# Nanobody variants against a Chryseobacterium helix-turn-helix regulator

The target was a helix-turn-helix transcriptional regulator from Chryseobacterium, possibly a single domain of it.

Target sequence: MDKVSRNRGRQLTLVRQIRVLSKTELSKKVSGLKSSDLTQFENGFKYIPEEKQKEIMKVLDWPFEFLDKRHSVEFLI

Starting nanobody, numbered sequentially: QVQLVESGGGLAKPGGSLRLSCVATGTLSKIVYMGWYRQAPGKDRELVAEIYLSGSTDYADSVKGRFTISRDDAKNAVYLQMSDLKSEDTAVYYCNIEDRGRRGPRLRFPNYWGQGTRVTVSS

This is the structural model for those sequences.
């Protein structure tokens, strides 16, 4: 698993937790997405297609570009 | 504060067509889900067709190939094109939407139902 994919998984966890949305709740808003897919993606074990990542971020109402940024707690609060 | 206005129901003969419309008005953020459900007399309400924010769709097996769901995000509208109608399609059809709420840090997905539009298919 490359560095970019592990970073995107961690960034998704952060946004989902800021939005206070469980993996199960989020997966129900995206066709063909299982909560196990999110678990594996967020932990860096499996990819989700990039178009699906964009759909997820639209549901979370967060810019897709954030997935490629370094995490900073001070700037996110 | 959201109102759903359904239209397009009525009487049809077998093999005929109808187009249902549902327009959402009021304070909406971003509709993430739209669906059509139906309830025949004496039966439970069942999903007919649904469409997600991405445009992805799913259909009940009984209507695949005959019904088509679509959405118009500019109008906050969902449509159900019903073709090759059968007597078993007779039901009250309900529009359902989920909106993405954005008050505070937690997203909420308020869910709204229409009052229903009746479809009758008989010879």
């Amino acid at each position: 698993m490359d560095k970019v994919s592990r970073n995107r998984g961690r960034q998704l966890t952060l946004v989902r937790q800021i939005r206070v949305l469980s993996k199960t709740e989020l997966s129900k808003k995206v066709s063909g997405l299982k909560s196990s897919d999110l678990t594996q993606f967020e932990n860096g074990f499996k990819y989700i297609p990039e178009e699906k990542q964009k759909e997820i971020m639209k549901v979370l109402d967060w810019p897709f570009e954030f997935l490629d940024k370094r995490h900073s707690v001070e700037f996110l609060i | 504060q959201v109102q759903l206005v359904e239209s397009g129901g009525g009487l049809a003969k077998p093999g005929g067509s109808l187009r249902l419309s549902c327009v959402a008005t009021g304070t909406l953020s971003k509709i993430v889900y739209m669906g059509w459900y139906r309830q025949a007399p004496g039966k439970d309400r069942e999903l007919v067709a649904e469409i997600y924010l991405s445009g992805s769709t799913d259909y009940a097996d009984s209507v695949k190939g005959r019904f088509t769901i679509s959405r118009d995000d500019a109008k906050n509208a969902v449509y159900l094109q019903m073709s090759d109608l059968k007597s078993e399609d007779t039901a009250v059809y309900y529009c359902n939407i989920e909106d993405r709420g954005r008050r505070g840090p937690r997203l909420r997905f308020p869910n709204y139902w229409g009052q229903g539009t009746r479809v009758t298919v008989s010879s």

All structures and binding effects described here were computed, not measured.

## CDR3 near the target's Arg19

The first variant combined P105R and L107Q. The binder's Pro105 had grazed the target's Ile18 and Arg19, while Leu107 lay against Arg19 and Leu60 and shared a backbone hydrogen bond with Arg19. Carrying both mutations, the binder was predicted to attach less firmly. No reliable pose emerged. Added positive charge near Arg19 or the loss of a nonpolar contact could have been responsible.

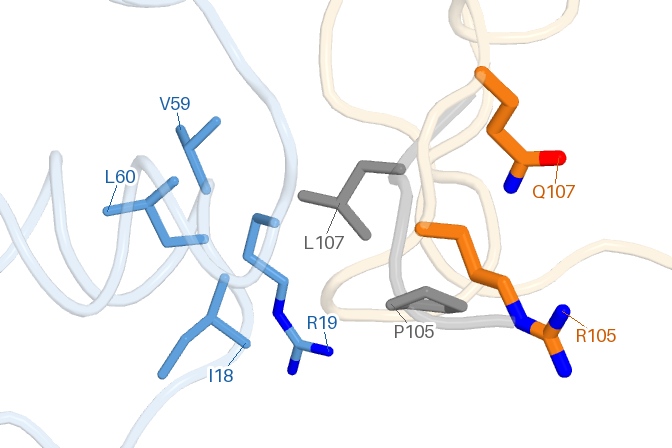
P105R and L107Q overlaid on the baseline pose, with old side chains in gray, new ones in orange and the target's Ile18, Arg19, Val59 and Leu60 in blue. Each close-up shows one of several predicted models, with close polar atoms joined by dashes; the text follows the consensus of the predictions, so the two can differ.

The starting design remained the baseline for L53Y and L107I. Leu53 in CDR2 had rested on the target's Lys58, and Leu107 on Arg19 and Leu60. With these mutations, predicted affinity fell, and the binder could not be placed with confidence. Isoleucine is as nonpolar as leucine but branches nearer the backbone, so shape may have mattered, as may the bulk of Tyr53.

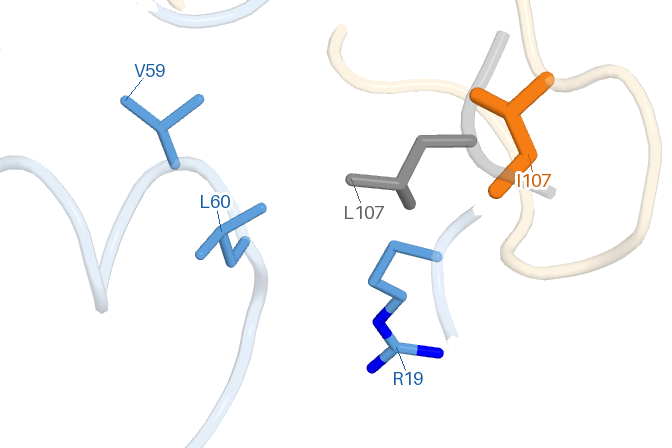
L107I overlaid on the baseline pose beside the target's Arg19, Val59 and Leu60.

## CDR1

Y33T replaced a tyrosine that had no consistent contact with the target. Due to this mutation, the modelled interaction was reinforced, and the variant became the baseline. Thr33 brushed the target's Lys29, and the binder's Leu53 gained a contact with Val59. Removing the large ring may have let the neighboring loop settle closer.

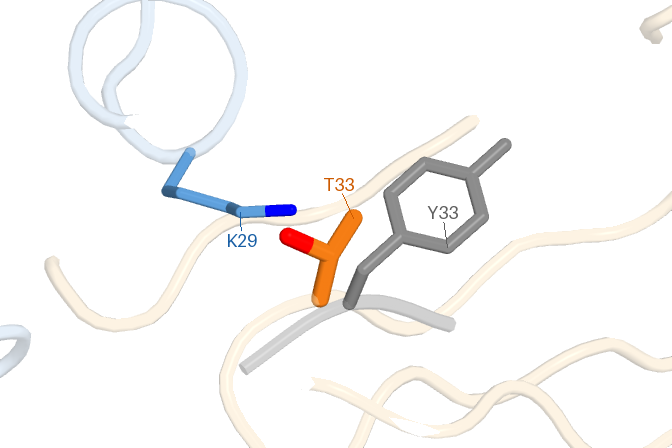
Y33T with the target's Lys29.

## CDR2 and CDR3 across the target's helices

R102Y and F109Y were tested together. The binder's Arg102 had formed a salt bridge with the target's Asp61 while sitting near the like-charged Arg19, and Phe109 had nestled against Leu21, Lys29 and Val59. Recognition was predicted to deteriorate sharply, with no dependable pose. The pair removed a charge partner for Asp61 and brought a hydroxyl to a largely nonpolar patch, either of which might have been costly.

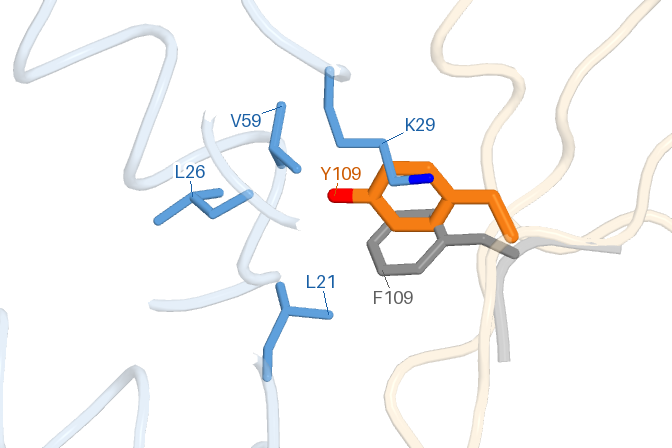
F109Y overlaid on the baseline pose among the target's Leu21, Leu26, Lys29 and Val59.

Next came S54N, R100F and P105G. The binder's Ser54 had hydrogen-bonded to the target's Glu55, and the backbone of Pro105 to Arg19. Arg100 had paired with Asp61 and bonded to the backbone of Lys58 and Val59. This form was computed to grip far less tightly and had no trustworthy pose. Phenylalanine can make none of arginine's polar bonds, and glycine may have loosened the loop.

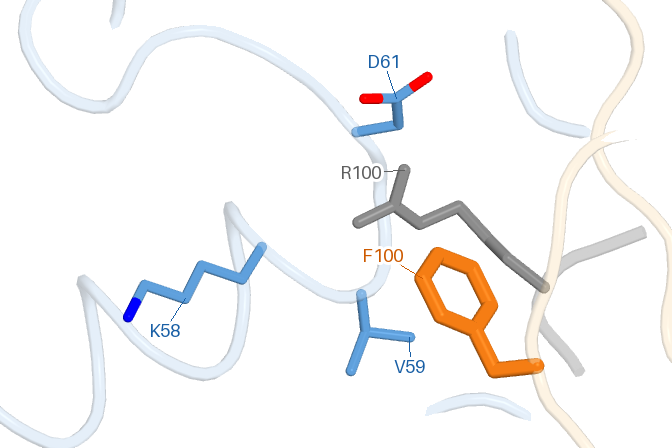
R100F with the target's Lys58, Val59 and Asp61.

Another variant joined Y52K, S54L and R100M. The binder's Tyr52 had covered the target's Lys29, Val30 and Ser31, while Ser54 and Arg100 engaged Glu55 and Asp61, respectively. Carrying these mutations, the binder was expected to attach much less firmly, and its placement was uncertain. Both acidic residues lost their polar partners and a lysine arrived near Lys29, all plausible penalties.

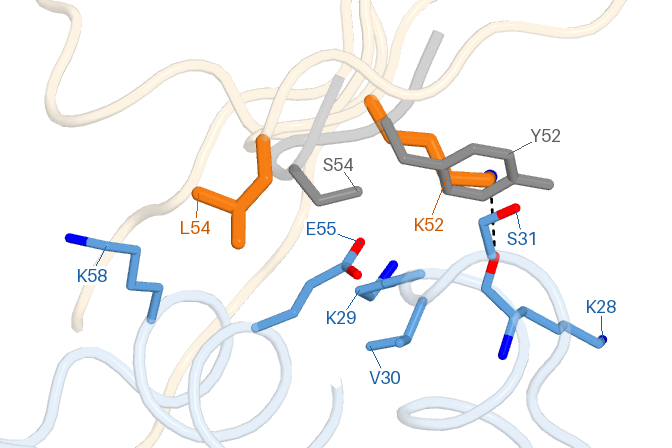
Y52K and S54L near the target's Lys29, Val30, Ser31 and Glu55.

P105M and L107W altered CDR3, where Pro105 had made its backbone bond to the target's Arg19 and Leu107 had touched Arg19 and Leu60. Predicted affinity dropped steeply, and no convincing pose was found. Tryptophan may have been too large for the leucine's site, though methionine's part could not be separated.

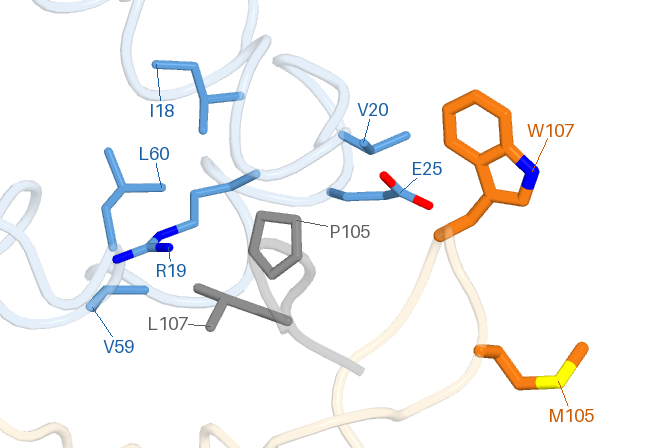
P105M and L107W overlaid on the baseline pose near the target's Ile18, Arg19, Val20 and Leu60.

T33A, S54R and R106I spanned all three loops. Thr33 had brushed the target's Lys29, Ser54 had bonded to Glu55, and Arg106 had leaned on Val20. Due to these mutations, the modelled interaction was badly undermined, leaving no reliable pose. Although arginine complements glutamate in charge, it may not have fitted where a small serine sat.

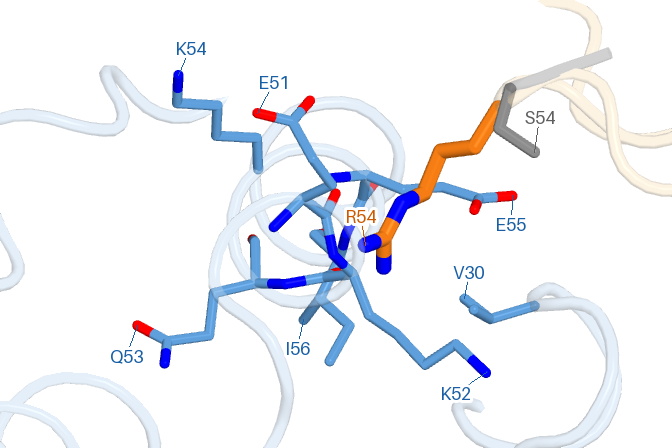
S54R overlaid on the baseline pose near the target's Val30, Lys54 and Glu55.

S56N was paired with F109P. The binder's Ser56 had only skimmed the target's Ser31, whereas Phe109 contacted Leu21, Lys29 and Val59. Recognition was expected to deteriorate greatly, and the pose was unresolved. Proline seemed the likelier cause, since it removes the aromatic ring and constrains the backbone.

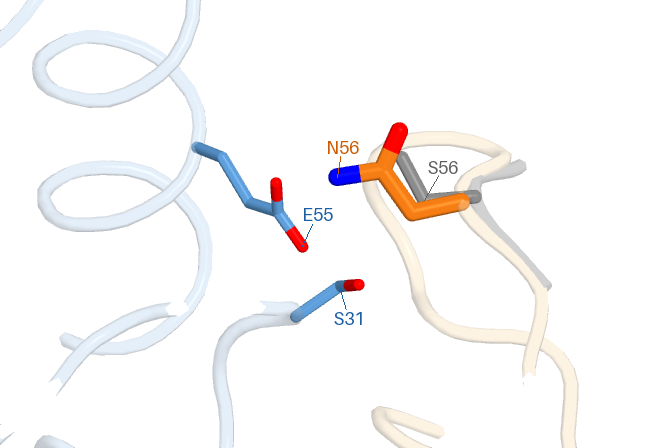
S56N overlaid on the baseline pose beside the target's Ser31 and Glu55.

## CDR1 and CDR2 near the target's Lys29 to Ser31

V32I, Y52F and D58K were introduced together. The binder's Val32 had lightly touched the target's Lys29 and Val59, Tyr52 had covered Lys29 through Ser31, and Asp58 had grazed Ser31. This form was predicted to grip more tightly and became the baseline.

Ile32 packed against Val59, which Leu53 no longer did. Phe52 kept the tyrosine's contacts, suggesting that the hydroxyl was dispensable, and the binder's new Lys58 made no lasting contact. Isoleucine's extra carbon may have helped, but no mutation was tested alone.

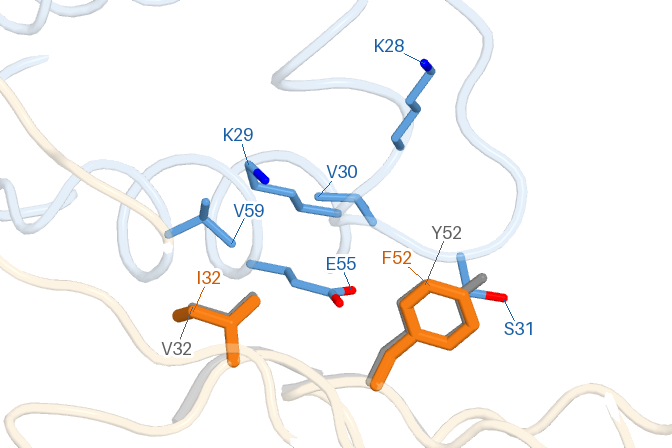
V32I and Y52F with the target's Lys29, Val30, Ser31 and Val59.

## Contacts around the target's Glu55 to Asp61

L107Y changed only the leucine lying against the target's Arg19 and Leu60. Carrying it, the binder was predicted to attach far less firmly. Tyr107 still touched Arg19 but left Leu60 and hydrogen-bonded to Asp61, while the binder's Arg102 lost its salt bridge to Asp61 and moved away from Arg19. The new bond apparently could not make up for the leucine's fit against Leu60.

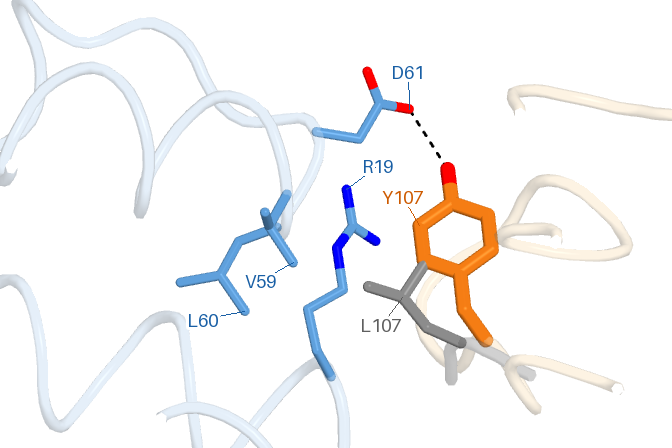
L107Y with the target's Arg19, Val59, Leu60 and Asp61.

F52S and F109H replaced two rings that both touched the target's Lys29, with Phe52 also on Val30 and Ser31, and Phe109 on Leu21 and Val59. Computed affinity fell heavily, and no pose was credible. Smaller, more polar side chains probably left these surfaces, including the hydrocarbon stem of Lys29, poorly covered.

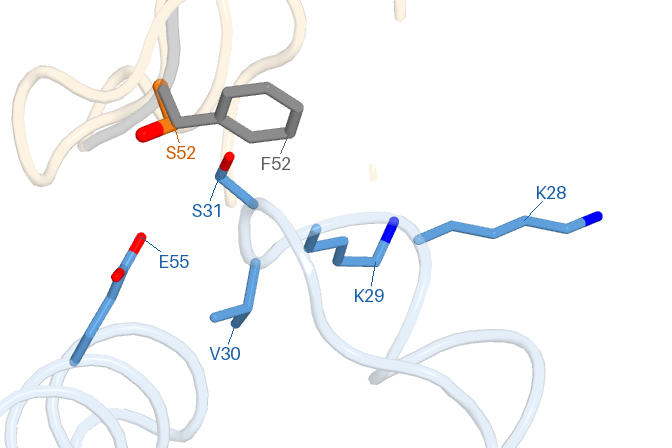
F52S overlaid on the baseline pose near the target's Lys29, Val30 and Ser31.

S54M and R100Y removed the serine bonded to the target's Glu55 and the arginine bonded to Asp61 and the Lys58 backbone. The predicted interaction was severely undermined, with no settled pose. Methionine has no hydroxyl and tyrosine no positive charge, so both polar anchors were probably compromised.

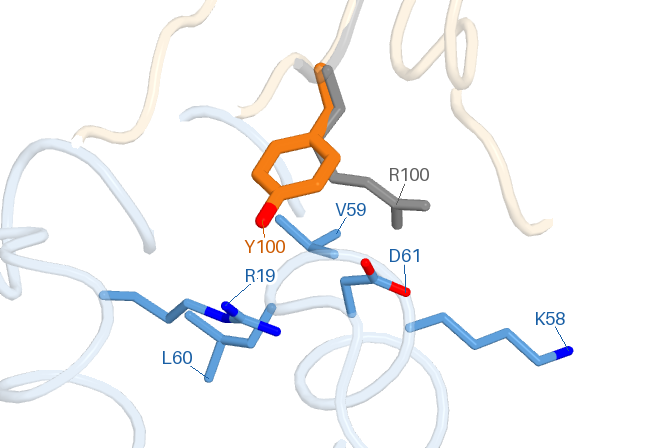
R100Y overlaid on the baseline pose near the target's Lys58, Val59 and Asp61.

L53I and S56G both lay in CDR2, where Leu53 had rested on the target's Lys58 and Ser56 had skimmed Ser31. Recognition was predicted to improve, and this variant became the baseline.

Ile53 packed on Glu55 instead, while Gly56 still just reached Ser31. In CDR3, Glu98 gained packing against the target's Lys29 and the Gly104 backbone bonded to Arg19. Arg102 lost both its Asp61 salt bridge and its unfavorable closeness to Arg19. The benefit may have come from a small reseating of the binder, and the salt bridge appeared not to be essential.

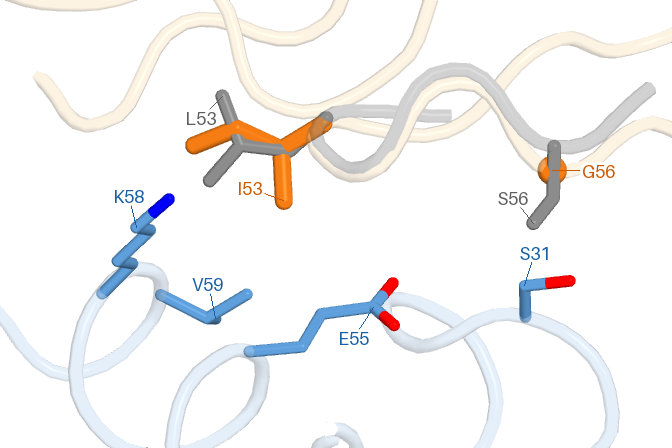
L53I and S56G with the target's Ser31, Glu55, Lys58 and Val59.

S54G and F109R affected the serine on the target's Glu55 and the ring on Leu21, Lys29 and Val59. This form was modelled as gripping much less tightly.

Gly54 lost the hydrogen bond. Arg109 kept Leu21 and formed a salt bridge with Glu25, but gave up Lys29 and Val59. Elsewhere, the binder's Lys30 paired with Asp61, Thr33 bonded to Lys29 and Ile53 touched Lys58, while Ile32 left Val59 and Phe52 left Val30 and Ser31. The new polar contacts seemingly did not repay the lost packing and serine bond.

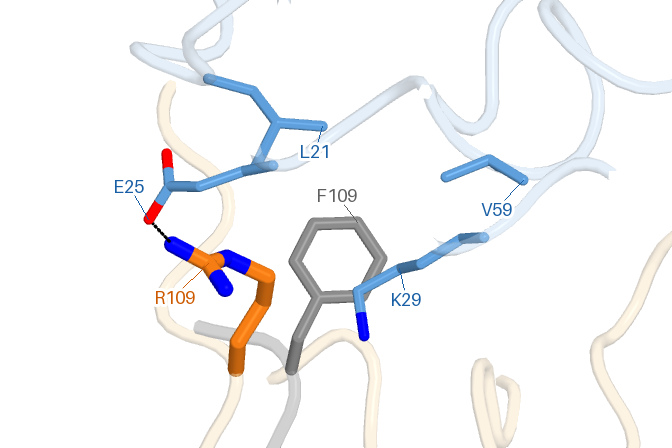
F109R with the target's Leu21, Glu25, Lys29 and Val59.

## CDR3 along the target's Ile18 to Leu21

S54T, R106S and L107W changed residues that had contacted the target's Glu55, Val20, and Arg19 with Leu60, respectively. Carrying all three, the binder was expected to attach far less firmly and could not be positioned reliably. Threonine retained a hydroxyl, so the bulky tryptophan or the shortened side chain at 106 may have mattered more.

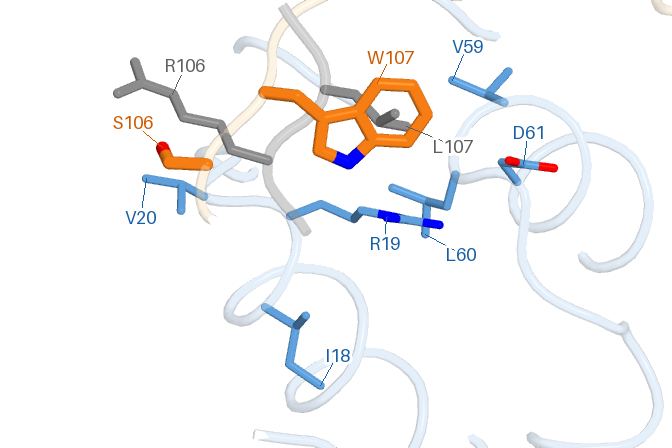
R106S and L107W overlaid on the baseline pose near the target's Arg19, Val20 and Leu60.

G101V and P105F changed a glycine with no stable target contact and a proline whose backbone bonded to the target's Arg19. With these mutations, predicted affinity rose, giving a new baseline.

Phe105 kept the backbone bond and added packing against the target's Ile18 and Phe75. The binder's Gly104 lost its bond to Arg19, and Arg102 returned to Asp61 and Arg19. The ring's reach onto nonpolar surface was the likeliest benefit, although Val101, still without steady contact, might have stiffened the loop.

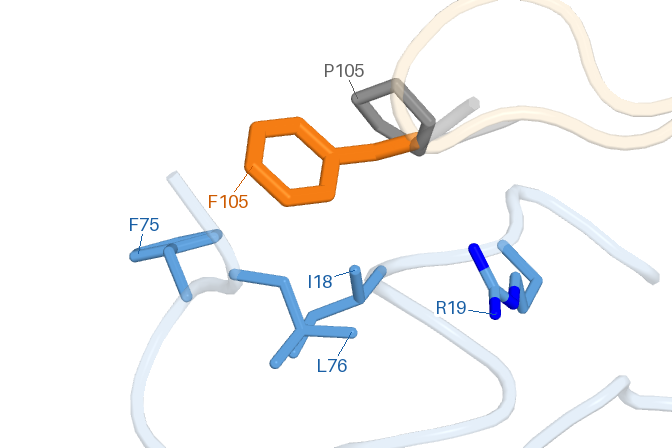
P105F with the target's Ile18, Arg19, Phe75 and Leu76.

F109L exchanged the ring on the target's Leu21, Lys29 and Val59 for a smaller nonpolar side chain. Due to this mutation, the modelled interaction was undermined, and the baseline stood. Leu109 reached only Leu21, even though the binder's Ile32 and Thr33 now packed on Lys29 and Leu107 made a backbone bond to Arg19. Together with the other replacements at 109, this suggested that the site needed phenylalanine's shape as well as its nonpolar character.

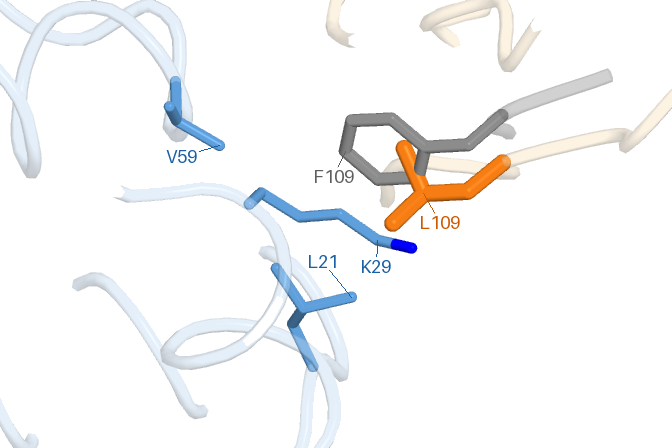
F109L with the target's Leu21, Lys29 and Val59.

## The whole interface

The best design carried V32I, Y33T, Y52F, L53I, S56G, D58K, G101V and P105F. It was predicted to bind far better than the starting nanobody, with a confidently modelled interface.

Final sequence: QVQLVESGGGLAKPGGSLRLSCVATGTLSKIITMGWYRQAPGKDRELVAEIFISGGTKYADSVKGRFTISRDDAKNAVYLQMSDLKSEDTAVYYCNIEDRVRRGFRLRFPNYWGQGTRVTVSS

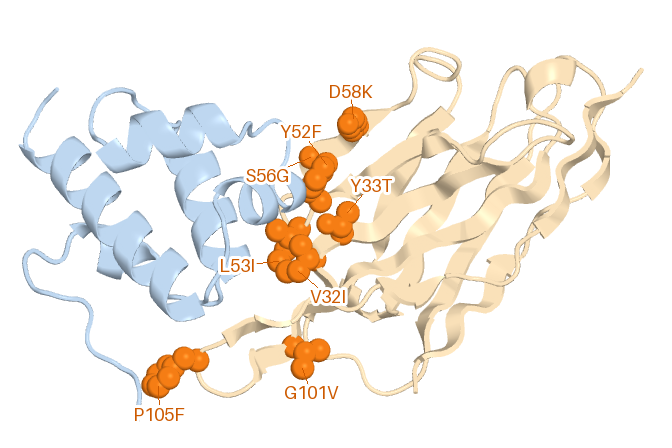
The final complex, with the target in pale blue, the binder in pale orange and side chains that differ from the start as orange spheres.

The predictions favored well-fitted nonpolar side chains on the binder: Phe109 on the target's Leu21, Lys29 and Val59, Leu107 on Arg19 and Leu60, and Phe105 on Ile18 and Phe75. They also favored an aromatic ring at 52 over Lys29 to Ser31, isoleucines at 32 and 53 against Val59 and Glu55, and threonine over tyrosine at 33.

Polar contacts accompanied this packing, with the binder's Ser54 bonded to Glu55, Glu98 paired with Lys29, and Arg100 and Arg102 paired with Asp61. Arg106 rested on Val20. Every variant that replaced Ser54, Arg100 or Arg106 fared much worse, but always with other mutations present, and Glu98 was never varied.

The clearest changes to avoid, each tested alone, were tyrosine at 107 and leucine at 109. More broadly, the predictions disfavored trading close nonpolar packing for a new hydrogen bond or salt bridge.